# Designing a minibinder against a Halolamina Roadblock/LAMTOR2 domain

The target was a Roadblock/LAMTOR2 domain-containing protein from Halolamina, and the sequence used may represent one domain of it.

Target sequence: MSELDAEPIHTALADRLGTALRGVIVYDGTGIDHSLRADVADQYTEEAVRSFVDNSIVHQLDAPTVEESFELGSLEAVVRTFERSWVVRVADGPKRGCLFSVERDEDVTMAAVEDGIEIVQDVLPE

Starting minibinder, 78 residues: SKAEREYKQAQKDLYVVVKRILLDPPNVDVALVEEVTKESKEIKKKYADNDDAQWLAQVTLNFLKYLLKKLKEKEAAQ

The site lay mainly along a helical stretch of the target from Arg50 to Glu68. Hydrophobic Ile57, Val58 and Leu61 occupied its middle, among polar and acidic neighbours such as Asp54, His59 and Asp62. The strand residue Tyr27 and the loop residues Gly29, Thr30, Pro94 and Lys95 completed the surface, which the binder faced with its helices 1 and 3.

Each variant was made from the best design so far, called the template, and compared with it. All structures and outcomes described here were computed predictions, and none was checked by experiment.

## 1. Variant L22T

The computed verdict on L22T was that the change was inconsequential. In binder helix 1, Leu22 had rested against the target's Val58 and His59. The smaller threonine kept only His59, which the binder's Phe63 now reached as well. Continued coverage of the histidine may have made the loss of bulk tolerable. The starting design remained the template.

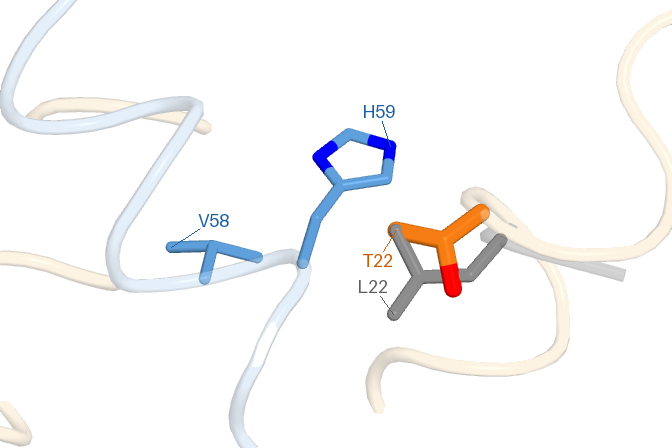
L22T beside target Val58 and His59, with the old side chain in gray, the new one in orange and target residues in blue. Dashes in these pictures mark polar contacts in a single prediction; a bond that most other predictions lack is treated as absent in the text.

## 2. Variant Y15K

Variant Y15K led to a loss of predicted affinity and was dropped. Tyr15, in binder helix 1, had lain against the target's Leu61 and Asp62, and lysine touched the same residues without forming a salt bridge to the aspartate. A flexible, charged chain probably covered the hydrophobic leucine less well than a broad aromatic ring.

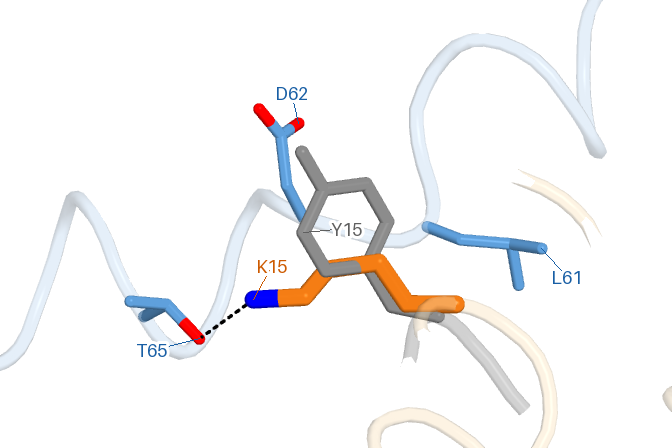
Y15K with target Leu61, Asp62 and Thr65.

## 3. Variant D52Q

As for D52Q, modelled binding was essentially unaffected, and the template stood. Asp52, in binder helix 3, had touched the target's Pro94 and formed a salt bridge with its Lys95. Glutamine retained only the proline contact. The bridge therefore seemed to be worth little overall, as often happens when charged groups can interact with water instead.

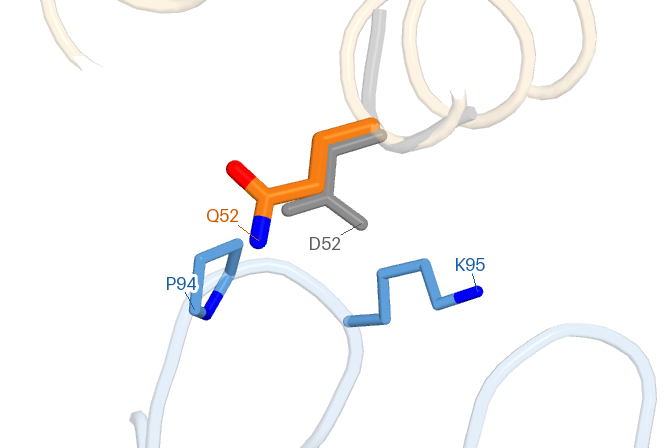
D52Q next to target Pro94 and Lys95.

## 4. Variant D52N

The D52N change was predicted to be beneficial, and this variant became the template. Like glutamine, asparagine kept the contact with the target's Pro94 and gave up the salt bridge to Lys95. A neutral side chain of aspartate's size may have been easier to settle against the proline, since an amide sheds water more readily than a carboxylate. The contacts alone did not explain why the two amides fared differently.

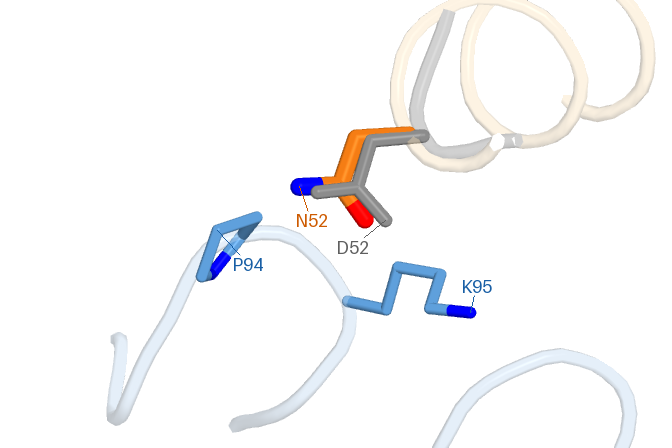
D52N next to target Pro94 and Lys95.

## 5. Variant K8R

Variant K8R left predicted affinity level with the template. Lys8, in binder helix 1, had only grazed the target's Pro64 and Glu68. Arginine settled against Pro64 and formed salt bridges with Glu67 and Glu68. The cost of desolvating and ordering these long side chains may have cancelled their attraction, and the change was not kept.

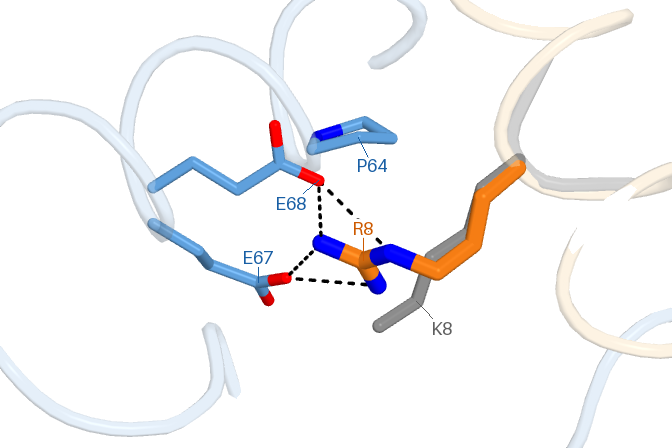
K8R with target Pro64, Glu67 and Glu68.

## 6. Variant Y66A

In the case of Y66A, predicted binding hardly moved, so the template stayed as it was. Tyr66, in binder helix 3, had leaned on the target's Glu47 and Ser51. Alanine merely brushed Ser51, while the binder's Phe63 gained a contact with the target's His59. Either the tyrosine ring had contributed little or the new contact made up for it.

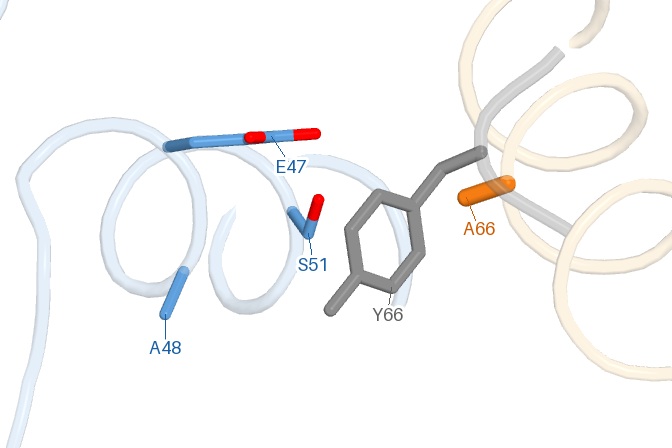
Y66A near target Glu47, Ala48 and Ser51.

## 7. Variant Y66R

The computed verdict on Y66R was favourable, and it joined D52N in the template. Arginine kept tyrosine's contact with the target's Ser51, left Glu47 and formed a salt bridge with Asp54. Elsewhere, binder Asn52 came to touch target Lys95, while salt bridges were lost from binder Asp51 to target Lys95 and from binder Lys69 to target Glu47.

Since simply removing the ring had made no clear difference, the new pairing with Asp54 was the likeliest source of the gain. That aspartate bordered the target's hydrophobic patch, where partial shelter from water could strengthen a charge pair.

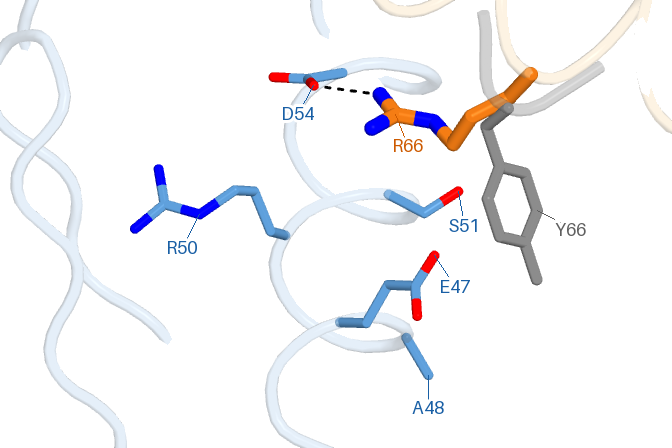
Y66R among target Glu47, Ala48, Arg50, Ser51 and Asp54.

## 8. Variant N52R

Variant N52R lowered predicted affinity and was set aside. The binder's Asn52 had been touching both Pro94 and Lys95 of the target, whereas arginine held only Pro94. A positive charge near the lysine was plausibly unfavourable, and the return of the salt bridge from binder Asp51 to that lysine did not make up the difference.

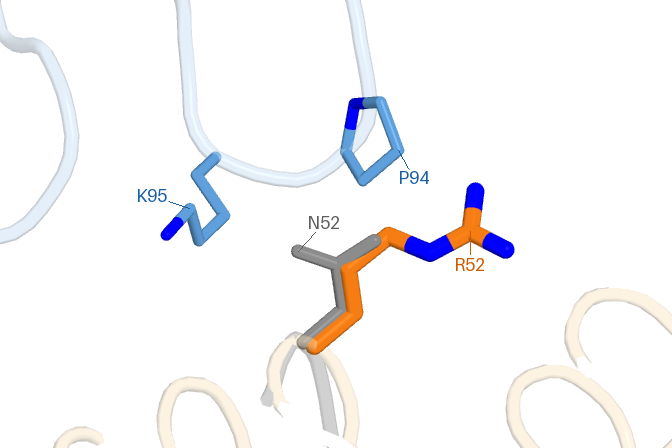
N52R beside target Pro94 and Lys95.

## 9. Variant F63W

With F63W, binding was expected to stay about the same, and phenylalanine was retained. Either ring at this position in binder helix 3 lay against the target's Asn55 and Val58. With tryptophan, binder Leu22 lost its contact with Val58, and binder Asp51 regained its bridge to target Lys95. The larger ring appeared to redistribute the packing without improving it.

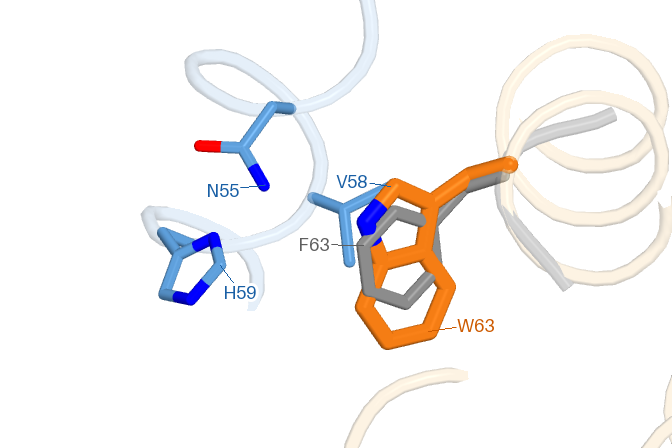
F63W with target Asn55, Val58 and His59.

## 10. Variant L22A

The L22A change was predicted to be strongly detrimental and was rejected. The binder's Leu22 had covered the target's Val58 and His59, but alanine made no lasting contact with the target, and no other residue gained one. Threonine, tolerated in an earlier template, had still reached His59. The comparison suggested that leaving this part of the target helix uncovered was costly.

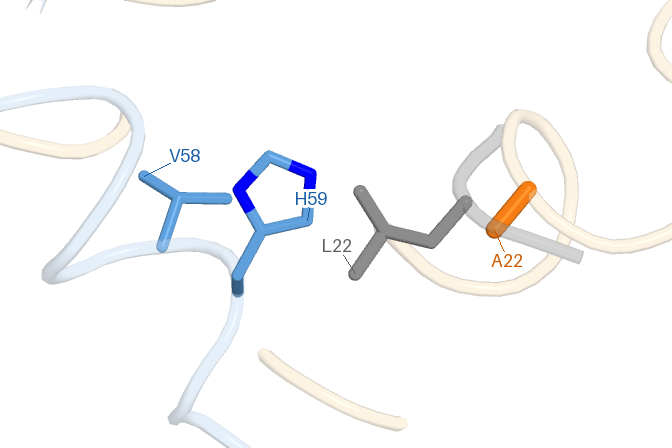
L22A near target Val58 and His59.

## 11. Variant K74Q

Variant K74Q matched the template in predicted affinity and was not carried forward. Neither lysine nor glutamine, late in binder helix 3, engaged the target consistently, which probably explained the indifference. The bridge from binder Asp51 to target Lys95 reappeared even with this remote change, suggesting that it formed and broke easily.

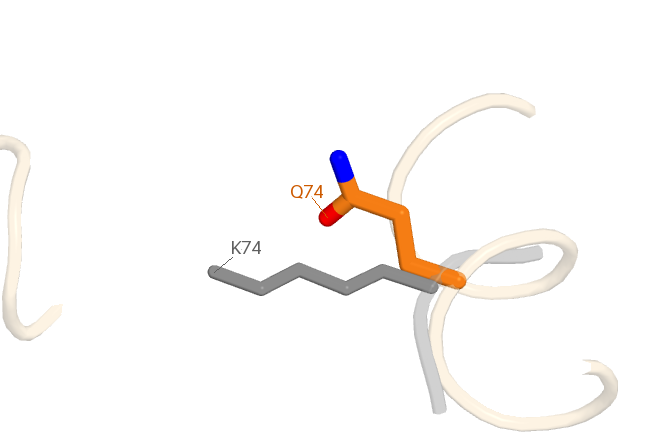
K74Q, with no target residue near enough to be drawn.

## 12. Variant K8T

As for K8T, computed binding was largely unaffected, and lysine stayed. Threonine turned the binder's glancing touch on target Pro64 into a closer contact, and binder Gln11 gained a hydrogen bond to the backbone of target Leu61. Together with K8R, this pointed to a peripheral position where added contacts brought little.

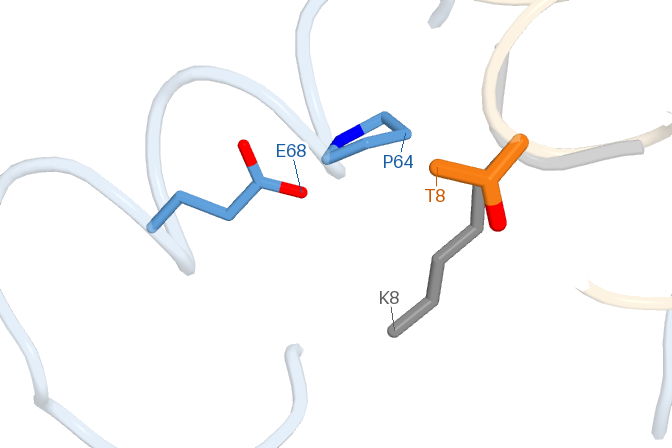
K8T with target Pro64 and Glu68.

## 13. Variant A77K

The prediction for A77K was that the change was inconsequential, and it was not adopted. This position lay near the binder's C terminus, at the end of helix 3, where neither alanine nor lysine held a stable contact with the target. The added charge presumably faced solvent.

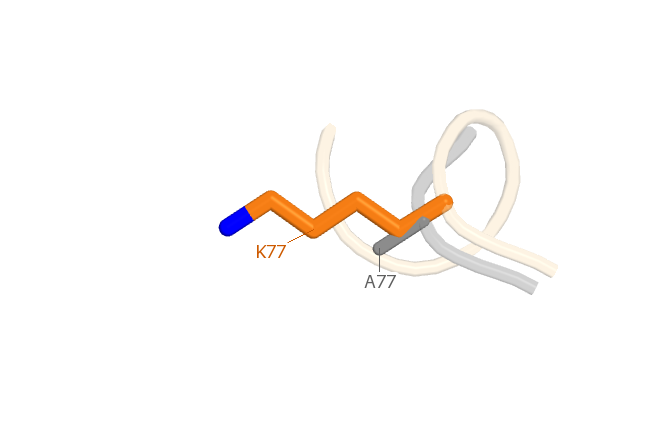
A77K, with no target residue close enough to show.

## 14. Variant N52W

Variant N52W gave predicted affinity on a par with the template, which kept asparagine. Tryptophan touched the same target residues, Pro94 and Lys95, and binder Asp51 again bridged to the lysine. The position could evidently hold a large neutral group, making charge a likelier explanation than bulk for the earlier loss with arginine.

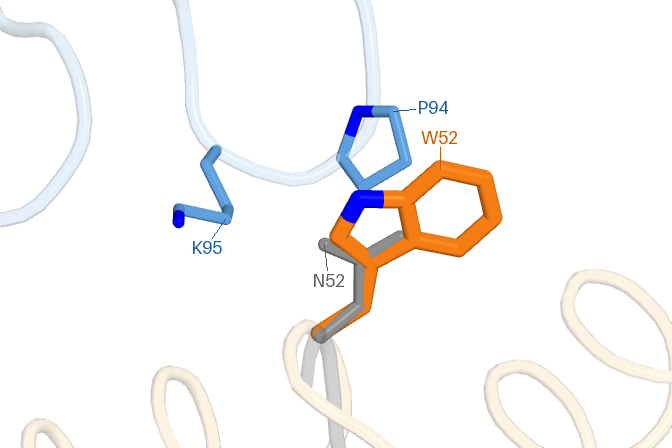
N52W beside target Pro94 and Lys95.

## 15. Variant Y7R

In the case of Y7R, modelled binding was about the same, and the template was unchanged. Tyr7, in binder helix 1, had rested on the target's Pro94, while arginine only skimmed Pro64 and Pro94. Binder Trp55 also lost Pro94, and binder Asn52 lost target Lys95. These losses may have been offset by a hydrogen bond from binder Gln11 to the target's Leu61 backbone and a salt bridge from binder Asp51 to Lys95.

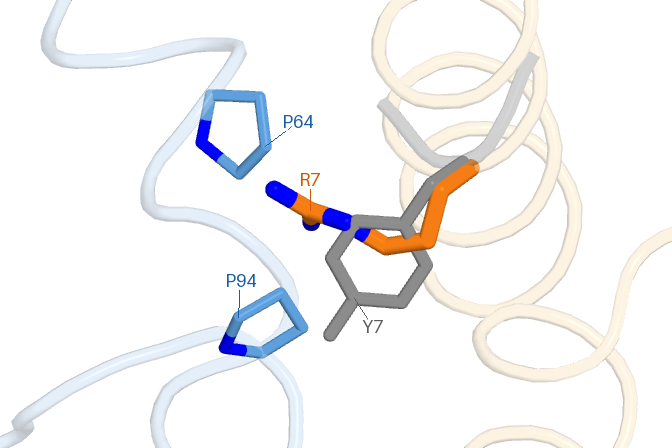
Y7R with target Pro64 and Pro94.

## 16. Variant L22P

The computed verdict on L22P was neutral, and leucine was retained. Like alanine, proline lost the contacts with the target's Val58 and His59, but this time the neighbouring binder residue Leu23 took up His59. Proline often distorts a helix, and near the end of helix 1 it may have shifted the backbone enough to allow this. Both tolerated replacements at position 22 thus kept the histidine covered.

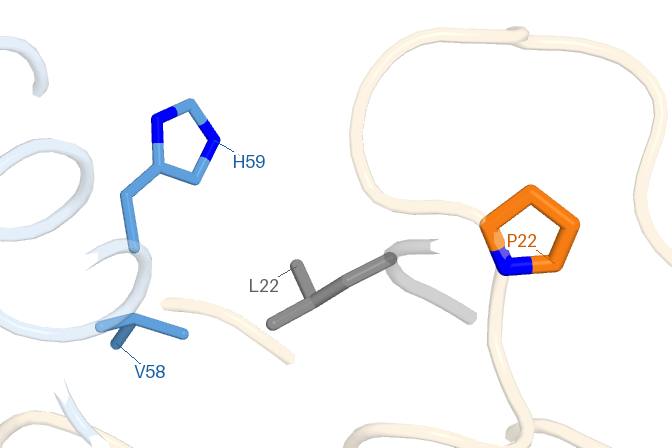
L22P near target Val58 and His59.

## 17. Variant W55E

Variant W55E brought a loss of predicted affinity and was discarded. Trp55, in binder helix 3, had nestled among the target's Tyr27, Gly29, Ile57, Pro94 and Lys95, with a hydrogen bond to the Gly29 backbone. Glutamate still touched Gly29 and Lys95, formed a salt bridge with the lysine, and hydrogen-bonded to the side chain and backbone of target Thr30. However, it gave up Tyr27, Ile57 and Pro94 and put a negative charge near target Asp28.

The effects spread across the interface. Binder Leu14 and Val18 lost target Leu61, and binder Asn52 lost Pro94, although binder Lys8 reached target Pro64 and binder Gln11 reached Pro94 and the Leu61 backbone. The new polar bonds apparently could not outweigh the lost hydrophobic packing and the charge repulsion.

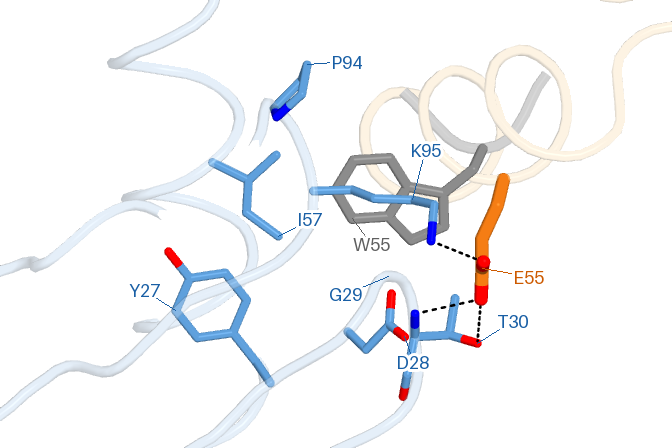
W55E among target Tyr27, Asp28, Gly29, Thr30, Ile57, Pro94 and Lys95.

## The final design and what the target wanted

The best design carried D52N/Y66R, and its predicted binding was far better than that of the starting minibinder. Its interface was modelled with confidence.

Final sequence: SKAEREYKQAQKDLYVVVKRILLDPPNVDVALVEEVTKESKEIKKKYADNDNAQWLAQVTLNFLKRLLKKLKEKEAAQ

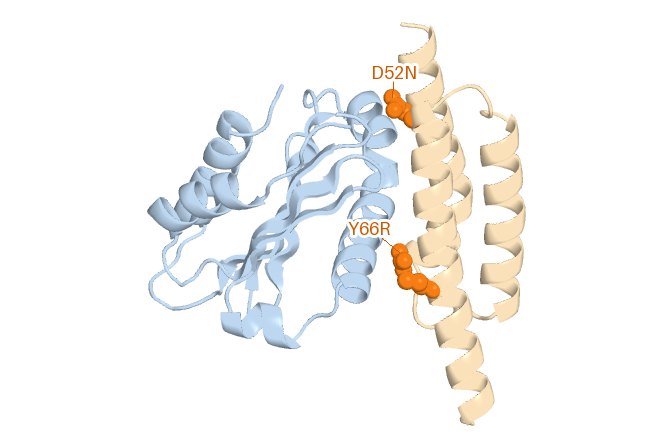
The whole final complex, with the target in pale blue, the binder in pale orange and the D52N/Y66R side chains as orange spheres.

The predictions favoured a hydrophobic binder face along the target helix. Binder Leu14, Tyr15, Val18 and Leu56 gathered around target Leu61, while binder Val59 and Phe63 covered target Ile57 and Val58. Of these, only positions 15 and 63 were varied: tyrosine did better than lysine at the first, and phenylalanine and tryptophan did equally well at the second. The models also preferred tryptophan to glutamate at binder position 55, between the target's helix and loops, and a side chain at position 22 or 23 that reached target His59.

Around this core, the predictions favoured arginine at binder position 66, paired with target Asp54, and a neutral residue at position 52, where asparagine and tryptophan served but glutamine brought no gain. Changes at binder positions 7, 8, 74 and 77 made little difference, even when they added salt bridges. The changes to avoid, according to the models, were trading the binder's Tyr15 or Trp55 for a charged residue, placing a positive charge beside target Lys95, and leaving target His59 uncovered.